The binder covers a largely nonpolar patch on Septum-promoting GTP-binding protein 1 from Dikarya: the exposed edge of a β-sheet, the helix beside it, and several polar loops around the rim.

Target: MLPLVCNDAVAILFMFDLTRKSTLNSIKEWYRQARGFNKTAIPFLVGTKYDQFVGFSHDEQEEITRQAKRFSKAMKAPLIFCSTSHSINVQKIFKVVLSKAFDLKCTIPEITETGEPLLIYLDTQS

Starting binder: QKRLSIIFIIPPDDPDLNIQFYIDEDTGQPRLSINGKDIPLSHDNLVKIIEIDPENLSFKFRLKDGTIIEFRKVILPEEEEQ

Predicted structure:
Amino acid sequence: MLPLVCNDAVAILFMFDLTRKSTLNSIKEWYRQARGFNKTAIPFLVGTKYDQFVGFSHDEQEEITRQAKRFSKAMKAPLIFCSTSHSINVQKIFKVVLSKAFDLKCTIPEITETGEPLLIYLDTQS
Amino acid sequence: QKRLSIIFIIPPDDPDLNIQFYIDEDTGQPRLSINGKDIPLSHDNLVKIIEIDPENLSFKFRLKDGTIIEFRKVILPEEEEQ
């Protein structure tokens, strides 16, 4: 069921909850399943609830961010933190995804600094 | 004719992430709503809507060059041992 849906995808957004570390761990398993059926889709790693995530301690934020960055690098995927309730990076997700899927130029500035809502997409799968 | 499928894999019970696909009946433009806020899908190349697949929570539209884009969401199962 899920694997068949992924068969022809050109892009797959793997979404997790920044406030629930277990959802990031679950994404690792789903990524492997999706890659078993589709080796060419452009993956995207998207962390949600950034507005709540900023309330975590610095140490907790750094640890979760480090793990997300490691996994996004292993996936060769853009990494985006967002908050739908506070409209952080939401529209930018879709612009980046459509740009990558259609091989279009994307001019949205990256956000790469620690402690900010990450939007990293330029140096992933060239 | 080129076909592009874009899939959202969404964790269960994420109330902050309510993604809806629909067509604006007045303009014919595809719309994506996240938590009740519309996200315009217009890039320079996005032109026309051609299909809706309501059974699979998916949405198809066509670009000017004939390319068909499909958005689809897949909500992960929640099952956990307690």
């Amino acid at each position: 069921m899920l694997p068949l849906v992924c068969n022809d995808a050109v892009a797959i957004l793997f979404m997790f909850d920044l406030t629930r570390k277990s959802t990031l761990n679950s994404i690792k398993e789903w990524y492997r399943q999706a890659r078993g059926f589709n080796k060419t889709a452009i993956p995207f790693l998207v962390g949600t609830k950034y507005d709540q995530f900023v309330g975590f301690s610095h140490d907790e934020q750094e640890e979760i961010t480090r793990q997300a960055k490691r996994f996004s690098k292993a996936m060769k995927a853009p990494l985006i933190f967002c908050s739908t309730s506070h409209s952080i990076n939401v529209q930018k997700i879709f612009k980046v995804v459509l740009s990558k899927a259609f091989d279009l130029k994307c001019t949205i500035p990256e956000i790469t600094e620690t402690g900010e809502p990450l939007l990293i997409y330029l140096d992933t799968q060239s | 004719q080129k076909r592009l499928s874009i899939i959202f894999i969404i964790p269960p019970d994420d109330p902050d992430l309510n993604i809806q696909f629909y067509i604006d009946e007045d303009t014919g433009q595809p719309r994506l709503s996240i938590n009740g806020k519309d996200i315009p899908l217009s890039h320079d190349n996005l032109v026309k809507i051609i299909e809706i697949d309501p059974e699979n929570l998916s949405f198809k539209f066509r670009l000017k060059d004939g390319t068909i884009i499909e958005f689809r969401k897949v909500i992960l199962p929640e099952e956990e041992e307690q």

The binder's first strand pairs with target Val10 to Met15, while its neighbouring strands cover the helix carrying target Phe94 and Phe102. Every structure and verdict here comes from computation, not measurement. Mutations always belong to the binder, and each candidate is built on and compared with the current lead, initially the starting design.

## Candidate 1

Binder Leu32 rests on target Phe94, and binder Phe71 on target Leu98. Is Leu32Lys + Phe71Leu predicted to bind better than the current lead, worse, or the same?

Prediction: The same. Lys32 finds no lasting partner, but Leu71 now reaches target Phe94, perhaps making up the loss.

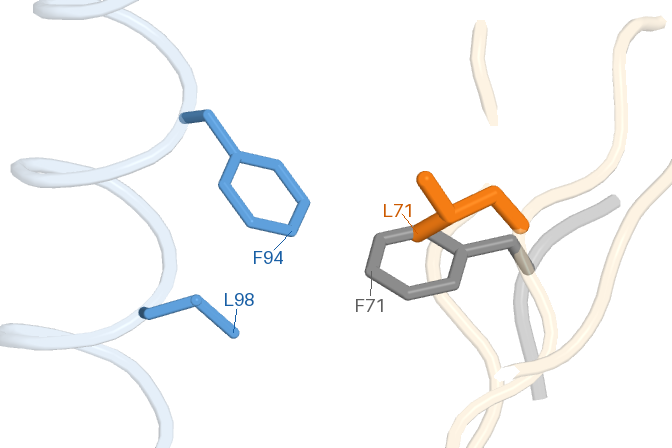
Phe71Leu near target Phe94 and Leu98, with the old side chain gray, the new one orange and target residues blue. Only one of the repeated predictions is pictured each time, with dashes for its possible hydrogen bonds; some don't hold up in repeat predictions, and the text doesn't count them.

## Candidate 2

Binder Phe8 lies against target Leu13, Met15 and Phe94, and binder Pro11 against target Met15 and Thr23. Is Phe8Tyr + Pro11Ala expected to bind worse?

Prediction: No, they're comparable. The binder shifts, with Tyr8 now facing target Val5, Cys6 and Ala9, and Ala11 only grazing target Met15. The strand seems to slip by a residue into an alternative pairing.

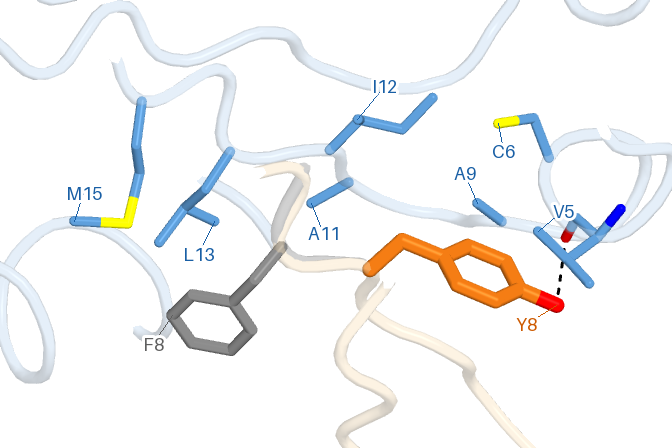
Phe8Tyr with target Val5, Cys6, Ala9 and Ala11 to Leu13, plus Met15.

## Candidate 3

Binder Leu4 contacts target Val10 and Phe102, while Leu46 has no regular partner. Does Leu4Thr + Leu46Met improve predicted binding?

Prediction: No, a regression. The complex cannot be modelled reliably. A hydroxyl may suit that greasy spot poorly, though Leu46Met could share the blame.

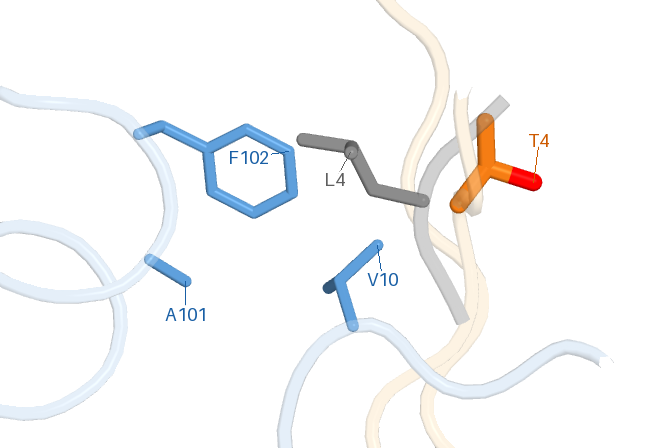
Leu4Thr beside target Val10, Ala101 and Phe102.

## Candidate 4

Binder Asp13 brushes target Arg20, Leu32 meets target Phe94, and Pro40 meets target Gln91. Is the computed effect of Asp13Glu + Leu32Met + Pro40Phe on affinity positive, negative, or null?

Prediction: Null. Met32 keeps the contact, while Glu13 and Phe40 form backbone hydrogen bonds to target Arg20 and Gln91 respectively, apparently for no net gain.

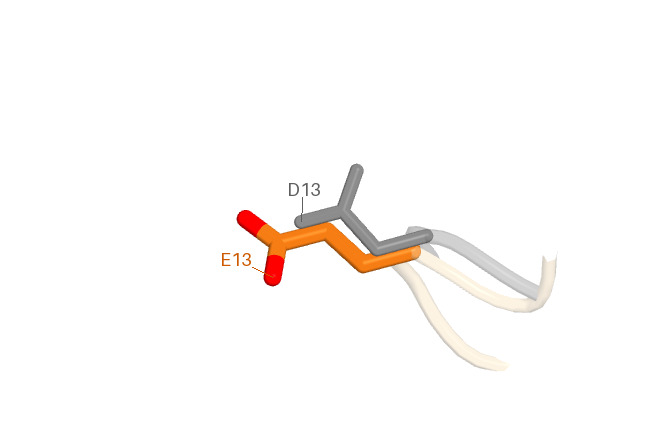
Asp13Glu, with no target residue near enough to draw.

## Candidate 5

Binder Ile6 nestles against target Ala11 and Val97, and Leu41 skims target Phe94. Should we expect Ile6Gln + Leu41Val to bind better?

Prediction: No, binding stays about the same. Val41 loses touch and the binder shifts, with Gln6 taking over from Ser5 in backbone pairing with target Val10. The slip may spare a polar side chain from burial.

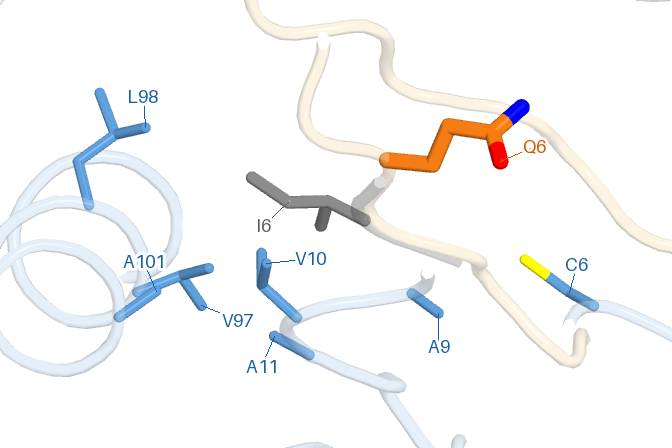
Ile6Gln among target residues including Val10, Ala11 and Val97.

## Candidate 6

Binder Phe8 and Leu32 both touch target Phe94, with Phe8 also covering target Leu13 and Met15; Pro12 grazes target Arg20. Is Phe8Asn + Pro12Leu + Leu32Asp a better, worse, or equivalent predicted binder?

Prediction: Worse binder. No dependable arrangement emerges. Placing an amide and a carboxylate on this nonpolar patch is probably costly, though no mutation is isolated.

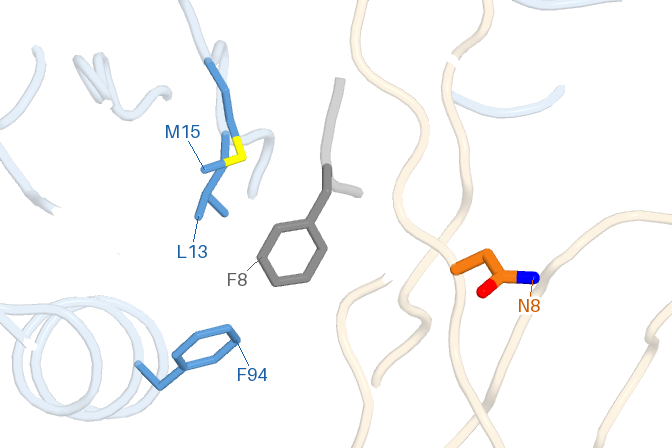
Phe8Asn, overlaid on the earlier design's pose, with target Leu13, Met15 and Phe94.

## Candidate 7

Binder Leu32 sits against target Phe94. Is Leu32Met alone predicted to be better, worse, or the same?

Prediction: The same. Methionine, similarly sized and nonpolar, maintains the contact with that ring.

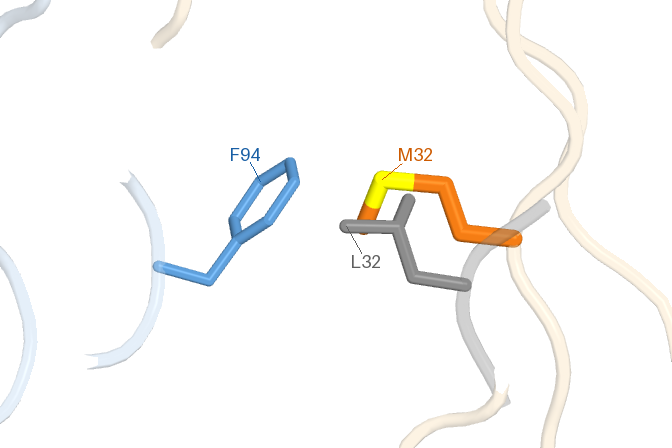
Leu32Met next to target Phe94.

## Candidate 8

Binder Pro12 lightly touches target Arg20, and Leu63 leans on target Phe102. Is Pro12Asp + Leu63Arg expected to bind worse?

Prediction: Yes, worse. The binder's placement becomes uncertain. Arginine may disrupt the nonpolar cluster around target Phe102, or losing proline may loosen the binder's loop.

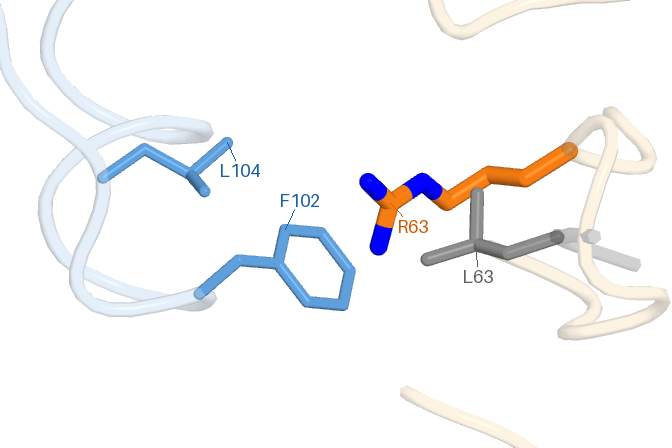
Leu63Arg near target Phe102 and Leu104.

## Candidate 9

Binder Ile6 touches target Ala11 and Val97; Phe8 touches target Leu13, Met15 and Phe94; and Lys37 skirts target Thr84, Ser85 and Ser87. Does Ile6Phe + Phe8His + Lys37Asp improve modelled binding?

Prediction: No, it sets binding back. There is no trustworthy complex to inspect. Extra bulk at 6 and polarity at 8 are plausible causes, as is the charge reversal.

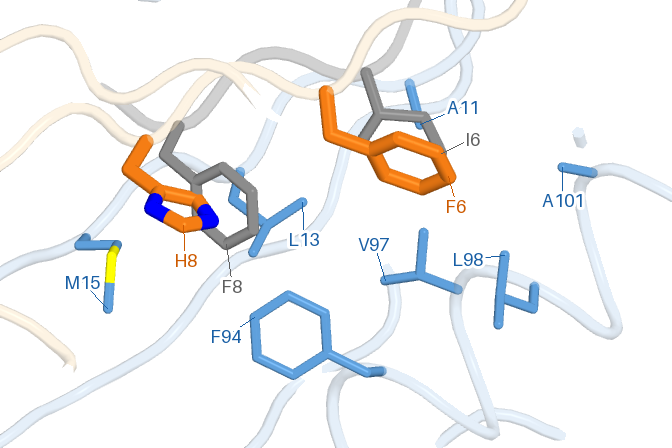
Ile6Phe + Phe8His facing target residues including Ala11, Leu13, Phe94 and Val97.

## Candidate 10

Binder Arg72 lies along target Val5. Is the predicted effect of Arg72Leu positive, negative, or null?

Prediction: Null. Leucine scarcely reaches target Val5, suggesting that this contact contributes little in the current lead.

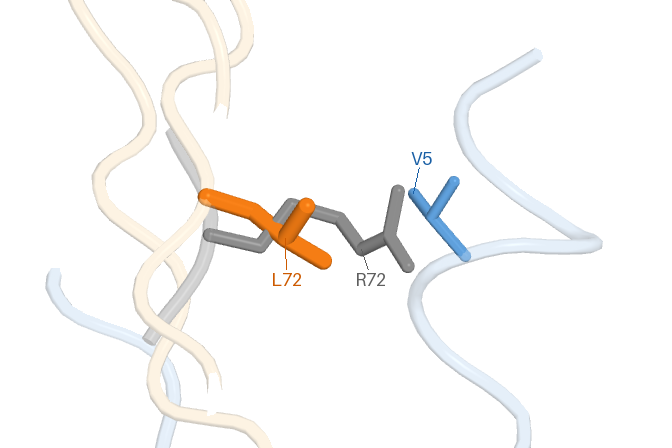
Arg72Leu beside target Val5.

## Candidate 11

Binder Ile6 meets target Ala11 and Val97, Leu17 meets target Met15 and Thr48, and Pro77 meets target Trp30. Should Ile6Leu + Leu17Phe + Pro77Arg be expected to bind better?

Prediction: No, it binds worse. No convincing docking results. Three contact positions change shape together, so we cannot single one out.

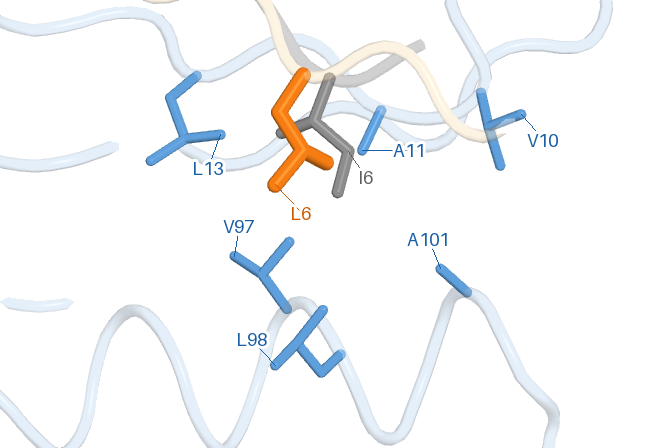
Ile6Leu among target residues including Ala11, Leu13 and Val97.

## Candidate 12

Binder Ile7 touches target Val5, Cys6 and Ala9, and its backbone pairs with target Ala11 and Leu13. Binder His43 brushes target Leu98 and Leu104. Is Ile7Val + His43Leu a better, worse, or equivalent predicted binder?

Prediction: Better binder, and it becomes the current lead. Val7 keeps the backbone pairing with less side-chain contact, and Leu43 has no consistent partner. Elsewhere, binder Pro12 and Asp13 gain backbone hydrogen bonds to target Arg20. A smaller, still β-branched residue may let the strand settle, but the local contacts do not explain the gain.

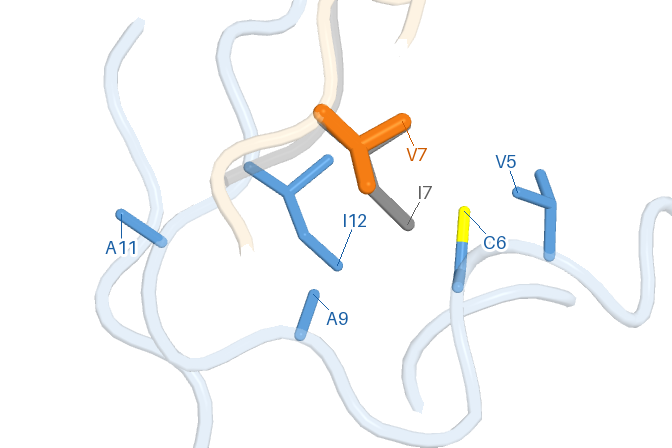
Ile7Val with target Val5, Cys6, Ala9, Ala11 and Ile12.

## Candidate 13

Binder Ile69 rests against target Phe102. Is Ile69Leu predicted to be better than the current lead, worse, or the same?

Prediction: The same. Leucine only skims target Leu98 and Phe102, so a close fit here seems dispensable.

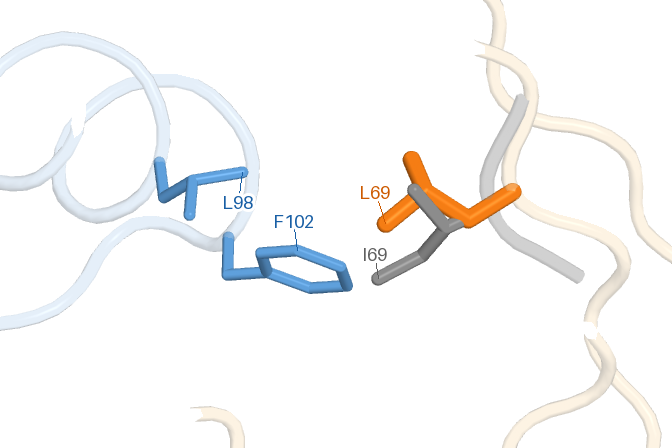
Ile69Leu near target Leu98 and Phe102.

## Candidate 14

Binder Lys2 has no stable contact, Leu4 touches target Val10 and Phe102, and the Ser5 backbone pairs with target Val10 and Ala11. Is Lys2Arg + Leu4Val + Ser5Asn expected to bind worse?

Prediction: No, it's better, and all three mutations carry forward. Arg2 hydrogen-bonds to the backbone of target Ala101, and Val4 retains leucine's contacts. Asn5 keeps the pairing and adds hydrogen bonds to the backbone and side chain of target Asp8, which also gains a salt bridge with binder Arg72. This network probably secures the end of the strand, though the credit cannot be divided.

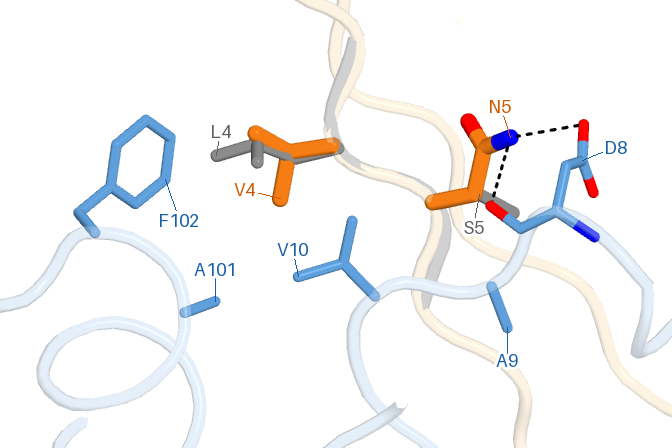
Ser5Asn + Leu4Val with target Asp8, Ala9, Val10, Ala101 and Phe102.

## Candidate 15

Binder Asp14 hydrogen-bonds to target Thr48 and lies close to target Asp17. Does Asp14Ser improve predicted binding?

Prediction: Yes, an improvement, and this is now the current lead. Ser14 hydrogen-bonds to target Arg20 instead. Serine likely relieves repulsion between neighbouring negative charges while still offering a polar group to the rim.

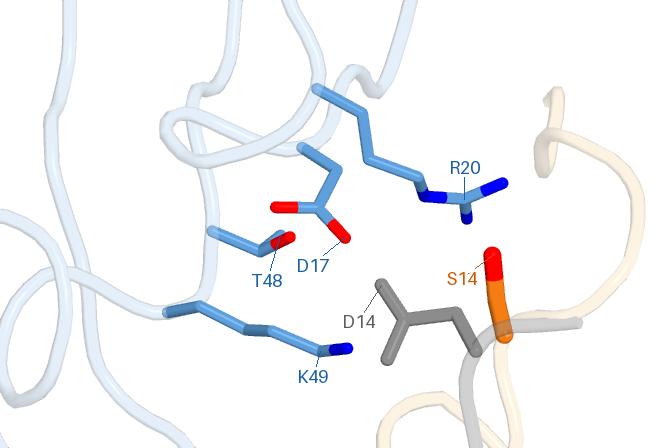
Asp14Ser among target Asp17, Arg20, Thr48 and Lys49.

## Candidate 16

Binder Phe8 contacts target Leu13 and Phe94. Binder Asp16 touches target Lys49 and makes a backbone hydrogen bond to target Thr84, while Arg72 bonds to the backbone of target Val5 and salt-bridges target Asp8. Is the computed effect of Phe8Tyr + Asp16Leu + Arg72His positive, negative, or null?

Prediction: Strongly negative. Tyr8 trades target Phe94 for Met15, Leu16 disengages, and His72 merely touches target Val5. Binder Arg2 also loses its hold. The lost polar links are a likely cause: Arg72 was replaceable earlier, but that was before it engaged target Asp8.

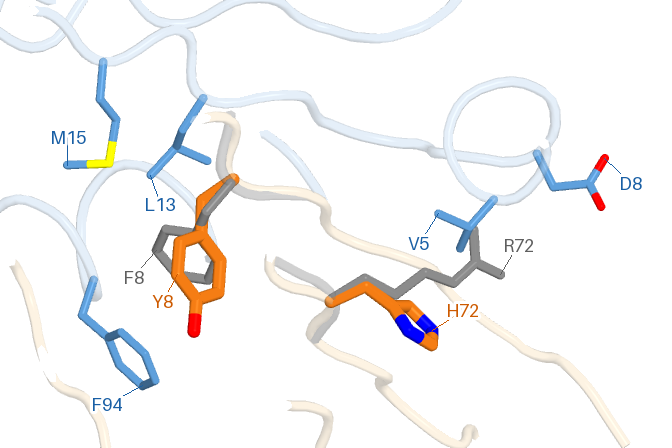
Phe8Tyr + Arg72His with target Val5, Asp8, Leu13, Met15 and Phe94.

## Candidate 17

Binder Leu17 fits against target Met15 and Thr48, and Ser42 just reaches target Lys95. Should we expect Leu17Phe + Ser42Glu to bind better?

Prediction: No, it binds far worse. Glu42 forms a salt bridge with target Lys95, but Phe17 swaps target Thr48 for Thr84, and binder Asp16 loses target Lys49. The ring may be displacing the loop.

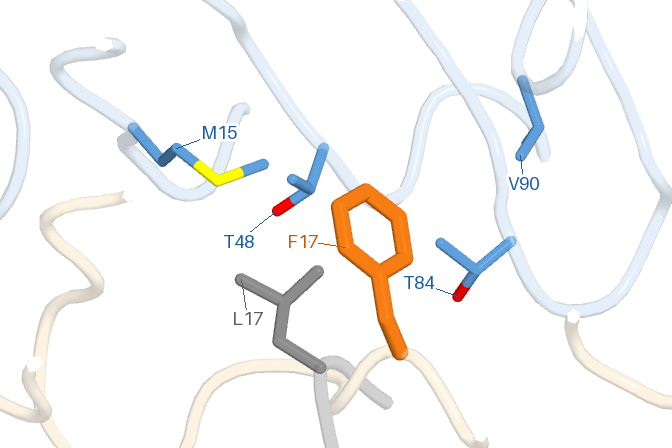
Leu17Phe with target Met15, Thr48, Thr84 and Val90.

## Candidate 18

Again binder Leu17 starts against target Met15 and Thr48. Is Leu17Phe alone a better, worse, or equivalent predicted binder?

Prediction: A much worse binder. The same swap to target Thr84 and loss of target Lys49 recur. This mutation is therefore enough to account for the previous drop, probably because the site is too tight for a ring.

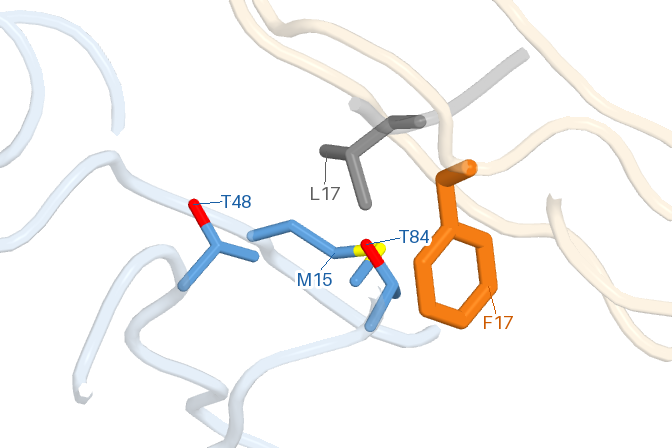
Leu17Phe beside target Met15, Thr48 and Thr84.

## Candidate 19

Binder Pro11 sits against target Met15 and Thr23. Is Pro11Gln predicted to be better, worse, or the same?

Prediction: Far worse. Gln11 keeps target Thr23 and hydrogen-bonds to the backbone of target Met15, and binder Asp13 gains a salt bridge with target Arg20. Yet binder Pro12 and Asp13 lose their backbone bonds to that arginine. Proline probably holds this loop in shape; alanine passed earlier, but in a shifted pose and before those bonds had formed.

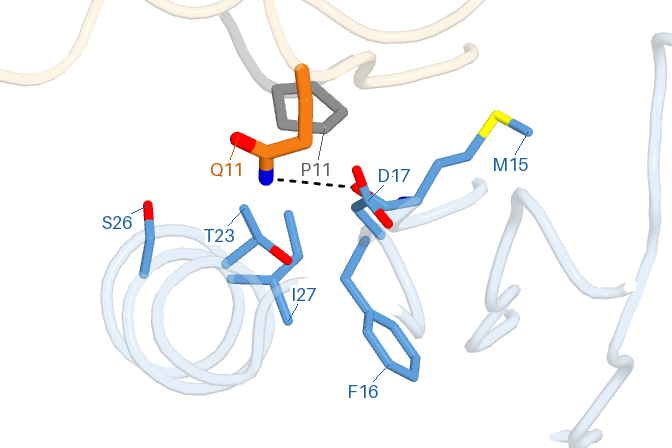
Pro11Gln among target Met15, Phe16, Asp17, Thr23, Ser26 and Ile27.

## What this target wants

The best design is candidate 15, carrying Lys2Arg + Leu4Val + Ser5Asn + Ile7Val + Asp14Ser + His43Leu. Its interface is modelled with confidence, and its predicted binding is far better than the starting design's.

Final binder: QRRVNIVFIIPPDSPDLNIQFYIDEDTGQPRLSINGKDIPLSLDNLVKIIEIDPENLSFKFRLKDGTIIEFRKVILPEEEEQ

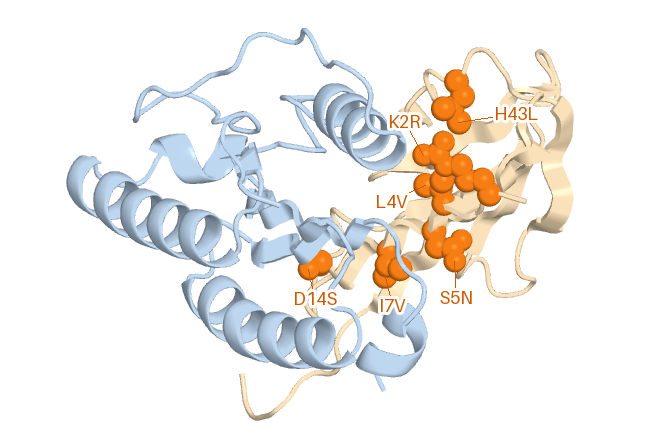
The final complex, with the target pale blue, the binder pale orange and side chains that differ from the start as orange spheres.

The predictions favor a binder strand whose residues 5, 7 and 9 pair with the target's sheet edge, with nonpolar side chains at 4, 6 and 8 facing the helix. Binder Leu32, Ile34 and Ile39 add cover over target Phe94, and Leu63 and Ile69 over target Phe102. Methionine at 32 and leucine at 69 serve equally well.

At the rim, they favor well-placed polar groups: binder Arg2 toward target Ala101, Asn5 and Arg72 toward target Asp8, and Asp16 beside target Lys49. The clearest evidence, from single mutations, concerns the loop after the first strand, which wants rigid proline at 11, neutral serine at 14 and leucine at 17.

The predictions argue against a negative charge beside target Asp17, phenylalanine at binder position 17 and glutamine at 11. Less certainly, since those mutations came in groups, they discourage polar replacements at 4, 8 and 63. A new salt bridge is not expected to rescue a loop that has lost its fit.